# Designing a nanobody against a GrpB family protein

Target, a GrpB family protein: MGSKAVEVMPYDESWRQDFEEICCELKTALGKLALRIEHVGSTSVKGLSAKPVIDIDVVIKDYTVFDEVITALENRGYYYEGDLGIPEREAFGYVGREHLMKHHLYVCPENSRELKRHLLFRDHLRSHPEDAAEYSRIKEEGAALYPEDMDSYIKHKSPFIEKIYKEIGI

Starting nanobody, numbered sequentially along the chain: QVQLQESGGGLVQAGGSLRLSCAASGTTISNYNMGWYRQAPGKERELVAGISVNGRALYADSVKSRFTISRDNAKNTVYLQMNSLKPEDTAVYYCAAVRVGSPDIDYWGQGTQVTVSS

Here is the predicted structure of the unmutated complex.
Amino acid sequence: MGSKAVEVMPYDESWRQDFEEICCELKTALGKLALRIEHVGSTSVKGLSAKPVIDIDVVIKDYTVFDEVITALENRGYYYEGDLGIPEREAFGYVGREHLMKHHLYVCPENSRELKRHLLFRDHLRSHPEDAAEYSRIKEEGAALYPEDMDSYIKHKSPFIEKIYKEIGI
Amino acid sequence: QVQLQESGGGLVQAGGSLRLSCAASGTTISNYNMGWYRQAPGKERELVAGISVNGRALYADSVKSRFTISRDNAKNTVYLQMNSLKPEDTAVYYCAAVRVGSPDIDYWGQGTQVTVSS
């Protein structure tokens, strides 16, 4: 079994607090190394159905501080996993940390194209409830069609995501 | 079918040592962050040690300096060397695998009992 069950649920109000708890630990670990810590992805949009995983972008000045960032995060139980094929979006994994909600941790330099895409997409959905509702429907349809097939689920969502990117110019 | 099989548990006198092994089958561990958890009677399962795909290790404060986690990707096996054992280390020890990029534990082992007598 290499794939997990696809899980999509209605927006949960507790996700804001879950992000804040993770953010608090990250601020403690990183101090001034983190310029900002952004809640991104679907759990950052009120009313949007989502996989119950908090997506986080830590913003840093540039790569001159990245070795320090790696060390600080490793002292808190995170592991650097590379960019996983997406430039200027550095992934960190973990084993343990069950006191925190499930999350994806990314570190991006301030001028990262991926950071900009994450923020513009989030901000668009926050201000366009009809698009958020359509995205919820598409996710729920995909989860019903492909409950054990994450790759097909992702392909099901891609046309909508691309449509929004085109509309907002990214 | 992926399986994680722990071995090396047993009864040991306080101050003694044990080495646990976690052999994987049905997948290779090279794409997994690996961990050892333990659960004592009446307690929640807790992380003891973790090791990344790149060999970076972390430890619970209660076992730091006494336990060492390691991995041998060629043998598809993760180890936990447990030195200076205390009665408080008595628990069932579980191996866990987390695929790179995933926030979830994908696989658990069946567990192996470690009992430390005073």

All structures and binding effects here are computed predictions that would need to be confirmed by experiment.

## 1. S52N + R56P

How does the starting design respond to these two CDR2 changes?

Result: The candidate ranks far worse and is dropped. Originally, binder Ser52 rests against target Tyr79, and binder Arg56 forms a salt bridge with target Glu74. The candidate cannot be placed reliably. Proline removes the charge and restricts the backbone, but either change could be responsible.

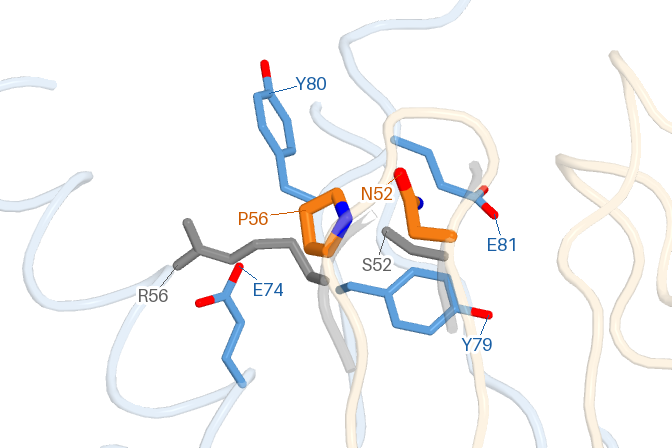
S52N + R56P near target Glu74 and Tyr79, with old side chains gray, new ones orange and target residues blue. Throughout, dashed lines are the polar contacts of just the one model drawn; the text counts only contacts that most of the models share.

## 2. G50K

What happens when lysine replaces glycine in CDR2?

Result: The predicted effect is strongly negative. Binder Gly50 hydrogen-bonds to target Tyr79 through its backbone, whereas the lysine version has no dependable binding mode. A long, charged side chain probably lacks room here.

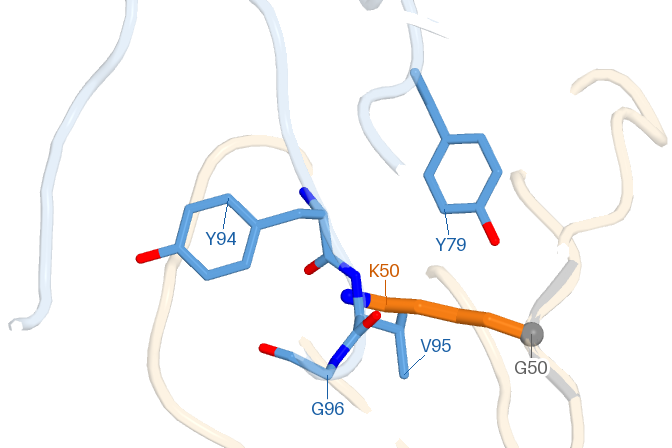
G50K laid onto the earlier pose, near target Tyr79 and Val95.

## 3. P103F

How does an aromatic ring at this CDR3 position compare with proline?

Result: It ranks much lower. Binder Pro103 nestles against target Val53, Lys102 and His104; with phenylalanine, the arrangement becomes uncertain. Proline's compact ring may both fit this patch and hold the loop in shape.

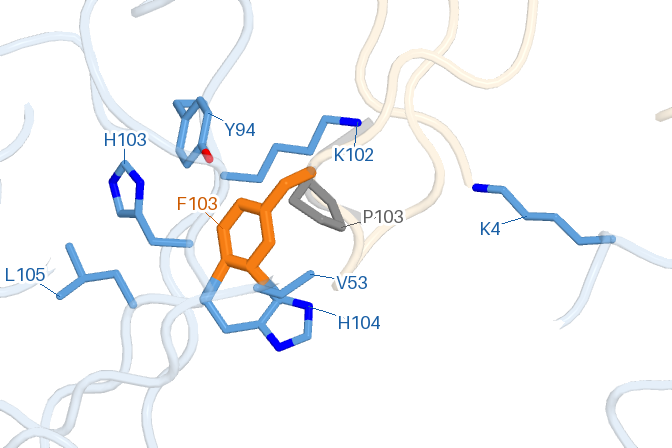
P103F beside target Val53, Lys102 and His104.

## 4. R56K

Does the choice of positive side chain matter in CDR2?

Result: The candidate ranks better and becomes the working design. Binder Lys56 keeps arginine's salt bridge to target Glu74 and also lies against Glu74 and Tyr79. Its slimmer tip may let the chain settle closer while still pairing the charges.

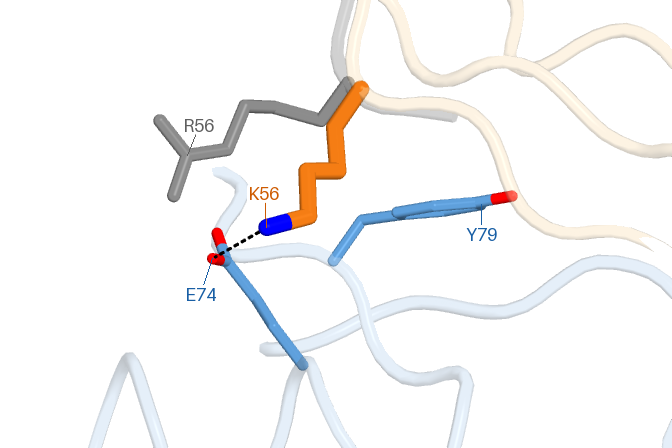
R56K with target Glu74 and Tyr79.

## 5. D106F

What follows from exchanging this CDR3 acid for phenylalanine?

Result: The ranking is about the same, so Asp106 stays. Its salt bridge to target Lys4 gives way to a backbone-to-backbone hydrogen bond with target Ser3. Binder Asp104 leaves target Lys102 for Val53, while binder Pro103 trades target Val53 for Tyr94. The gains and losses may cancel.

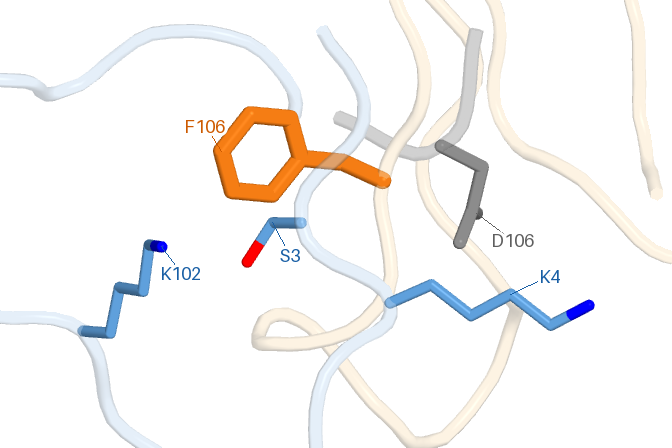
D106F near target Ser3, Lys4 and Lys102.

## 6. N33S + L58F

How does a smaller CDR1 residue fare alongside a larger CDR2 residue?

Result: This is expected to be a much weaker binder. In the working design, binder Asn33 contacts target Tyr79 and hydrogen-bonds to Glu81, while binder Leu58 lies against target Gly77. No reliable complex emerges for the candidate. Serine may be too short or phenylalanine too bulky; the pair cannot separate these explanations.

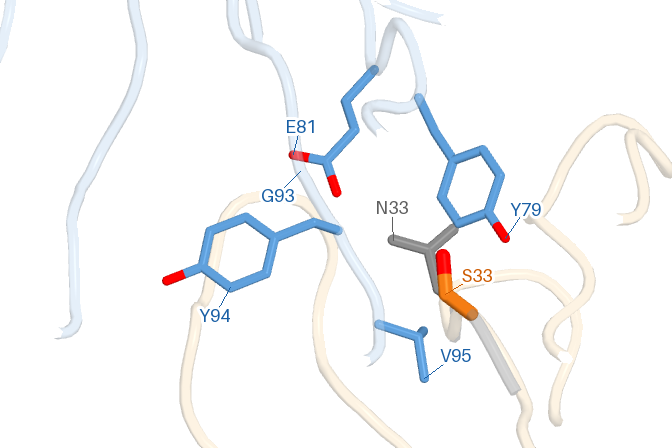
N33S laid onto the earlier pose, near target Tyr79 and Glu81.

## 7. N33D

What does switching this CDR1 amide to an acid do?

Result: The candidate ranks far lower. Binder Asn33 can donate a hydrogen bond to target Glu81. Aspartate has a similar shape but normally cannot donate, and its charge would repel that glutamate. This plausibly explains why its position on the target is unresolved.

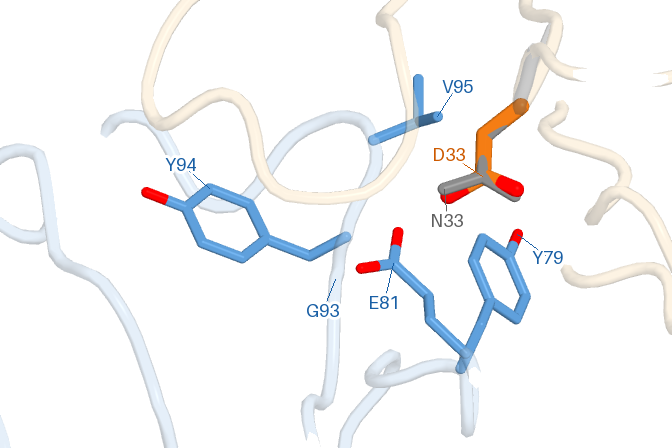
N33D laid onto the earlier pose, beside target Tyr79 and Glu81.

## 8. N54L

How does a hydrophobic residue fare at this CDR2 position?

Result: It ranks worse, and Asn54 stays. Both side chains only graze target Tyr80, so the contacts do not explain the decline.

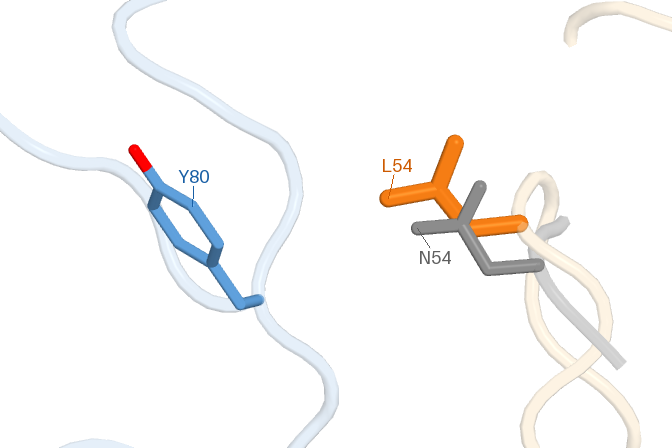
N54L near target Tyr80.

## 9. S52G

What is the effect of removing this CDR2 side chain?

Result: The predicted effect is positive, and the change joins R56K in the working design. Binder Gly52 keeps little of serine's contact with target Tyr79, but binder Asn54 gains a hydrogen bond to target Glu74. Glycine's small size or flexibility may let the loop adjust to make that bond.

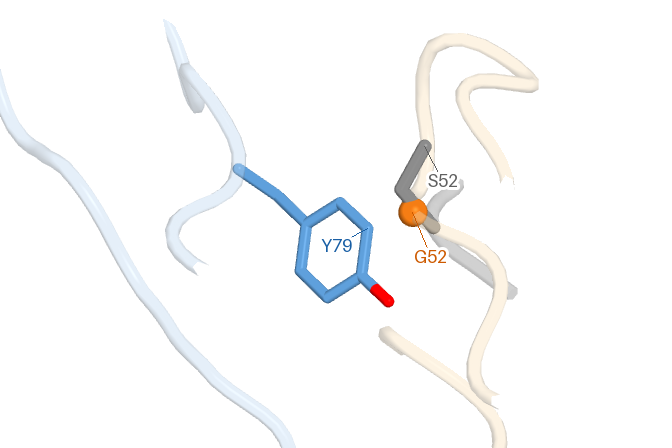
S52G beside target Tyr79.

## 10. L58N + D104E

How does a polar CDR2 residue combine with a longer CDR3 acid?

Result: The candidate is expected to be a stronger binder, and both changes enter the working design. Binder Asn58 keeps leucine's contact with target Gly77 and now touches and hydrogen-bonds to Tyr79. Binder Glu104 preserves aspartate's contact and salt bridge with target Lys102. Meanwhile, binder Gly50 loses its hydrogen bond to target Tyr79, and binder Lys56 loses contact with that residue. The new polar bond may help, but neither change is tested alone.

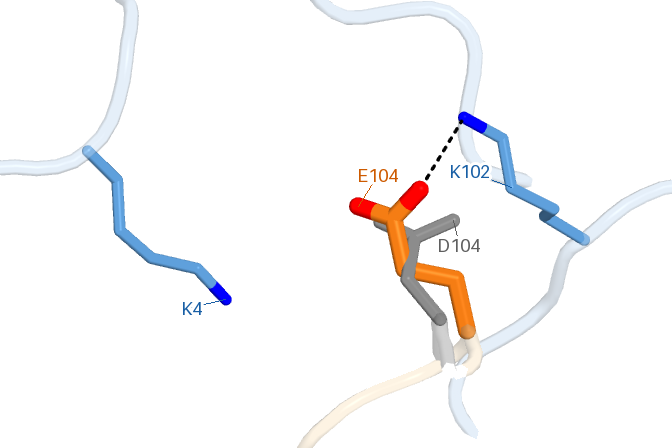
D104E near target Lys4 and Lys102.

## 11. V100I

Does an extra carbon at this CDR3 position matter?

Result: The ranking is essentially unchanged, and Val100 stays. Either binder residue rests against target Glu81 and Leu84, suggesting that the added bulk fits but contributes little.

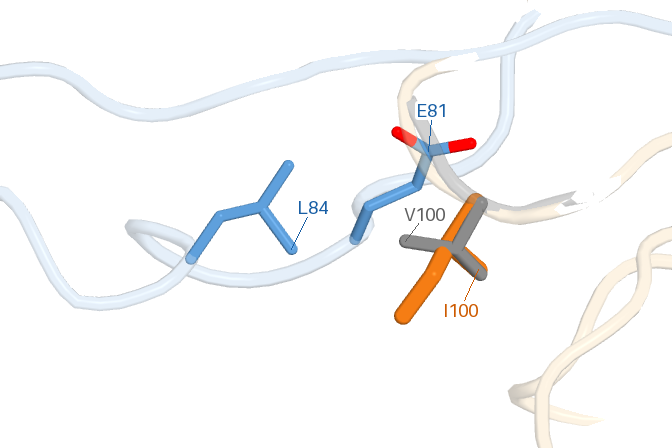
V100I with target Glu81 and Leu84.

## 12. G35L + G52I

What happens when glycines in CDR1 and CDR2 become branched hydrophobic residues?

Result: The pair ranks far worse. Binder Gly35 only brushes target Val95, as binder Gly52 does target Tyr79. With both enlarged, no convincing binding mode remains. Light contact need not mean spare room, although either change could cause the loss.

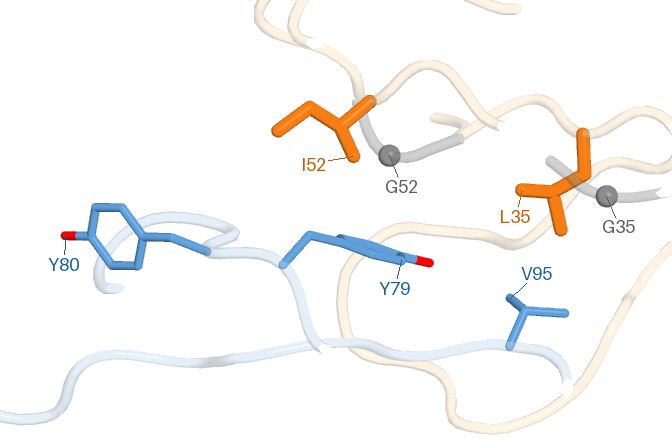
G35L + G52I near target Tyr79 and Val95.

## 13. N33R + I51V

How does a positive charge in CDR1 fare with a shorter CDR2 side chain?

Result: The predicted effect is sharply negative. Binder Asn33 bonds to target Glu81 and binder Ile51's backbone to target Tyr79, but the candidate's placement is unreliable. Arginine complements glutamate's charge yet may be too long here. A contribution from valine cannot be excluded.

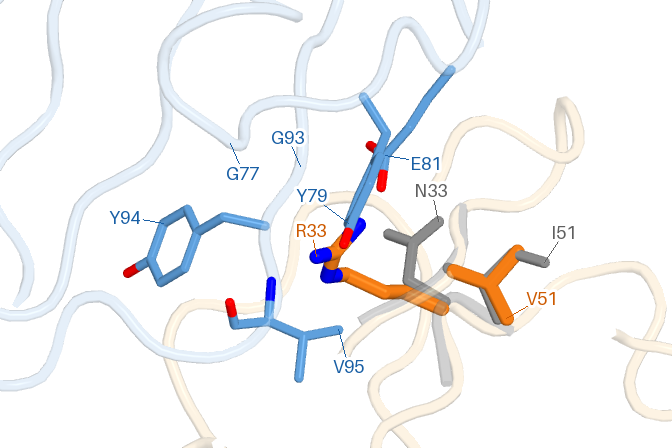
N33R + I51V laid onto the earlier pose, near target Tyr79 and Glu81.

## 14. G35S + P103L

What comes of putting serine in CDR1 and leucine in CDR3?

Result: The candidate ranks much lower. Binder Gly35 originally skims target Val95, while binder Pro103 meets target Val53 and His104 and hydrogen-bonds through its backbone to Tyr94. Neither replacement keeps a consistent contact, and the nanobody shifts. Its framework residues Tyr37 and Leu47 leave target Val95, and its Ile51 loses the bond to target Tyr79. Losing proline is a plausible cause, given P103F, but serine may also matter.

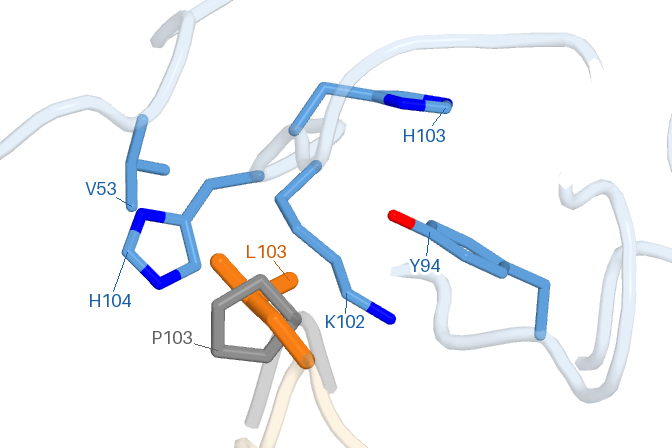
P103L near target Val53, Tyr94 and His104.

## 15. K56W

How does tryptophan compare with lysine in CDR2?

Result: The two rank about equally, so Lys56 stays. By now, binder Lys56 touches target Glu74 without a salt bridge. Tryptophan keeps that contact, hydrogen-bonds to the Glu74 backbone and reaches target Tyr79. Binder Asn58 loses contact with target Gly77, perhaps offsetting those gains.

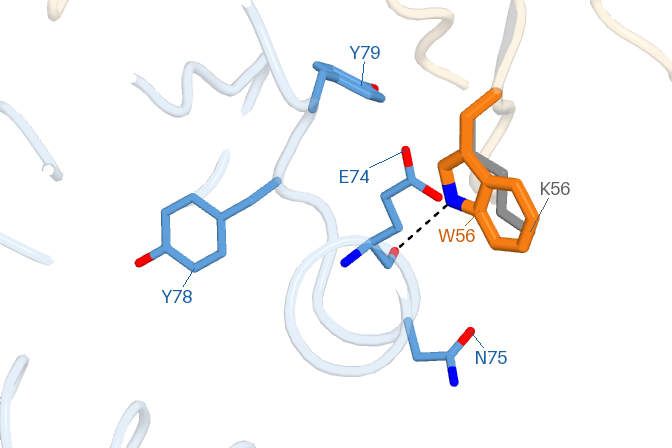
K56W with target Glu74 and Tyr79.

## The final design

The best design carries S52G + R56K + L58N + D104E. It ranks far better than the start, and its interface is predicted with confidence.

Final sequence: QVQLQESGGGLVQAGGSLRLSCAASGTTISNYNMGWYRQAPGKERELVAGIGVNGKANYADSVKSRFTISRDNAKNTVYLQMNSLKPEDTAVYYCAAVRVGSPEIDYWGQGTQVTVSS

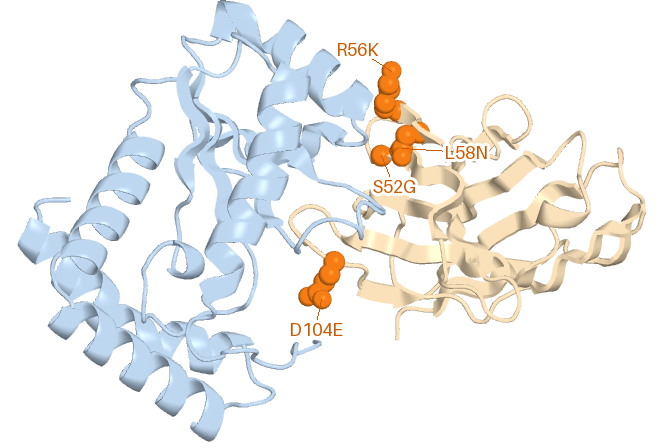
The final complex, with the target pale blue, the binder pale orange and side chains that differ from the start as orange spheres.

## What this target wants from a binder

Around target Tyr79 and Glu81, the predictions favor a compact, neutral hydrogen-bond donor at binder position 33, with glycines at 50 and 52. Binder Ile51 and Asn58 supply hydrogen bonds to that tyrosine. Near target Glu74, they favor binder Asn54 and Lys56, although tryptophan at 56 does about as well.

Target Val95 is covered by binder Tyr37, Leu47 and Val98, none of which is varied here. Valine or isoleucine at binder position 100 suits target Leu84, and proline at 103 suits target Val53 and His104. Binder acids at 104 and 106 pair with target Lys102 and Lys4, respectively, though the latter pairing appears replaceable.

The predictions disfavor binder Asp33, Lys50, Leu54 and Phe103. Other replacements at 33 and 103, enlarging Gly35 or Gly52, and proline at 56 also warrant caution, but that evidence comes from paired changes.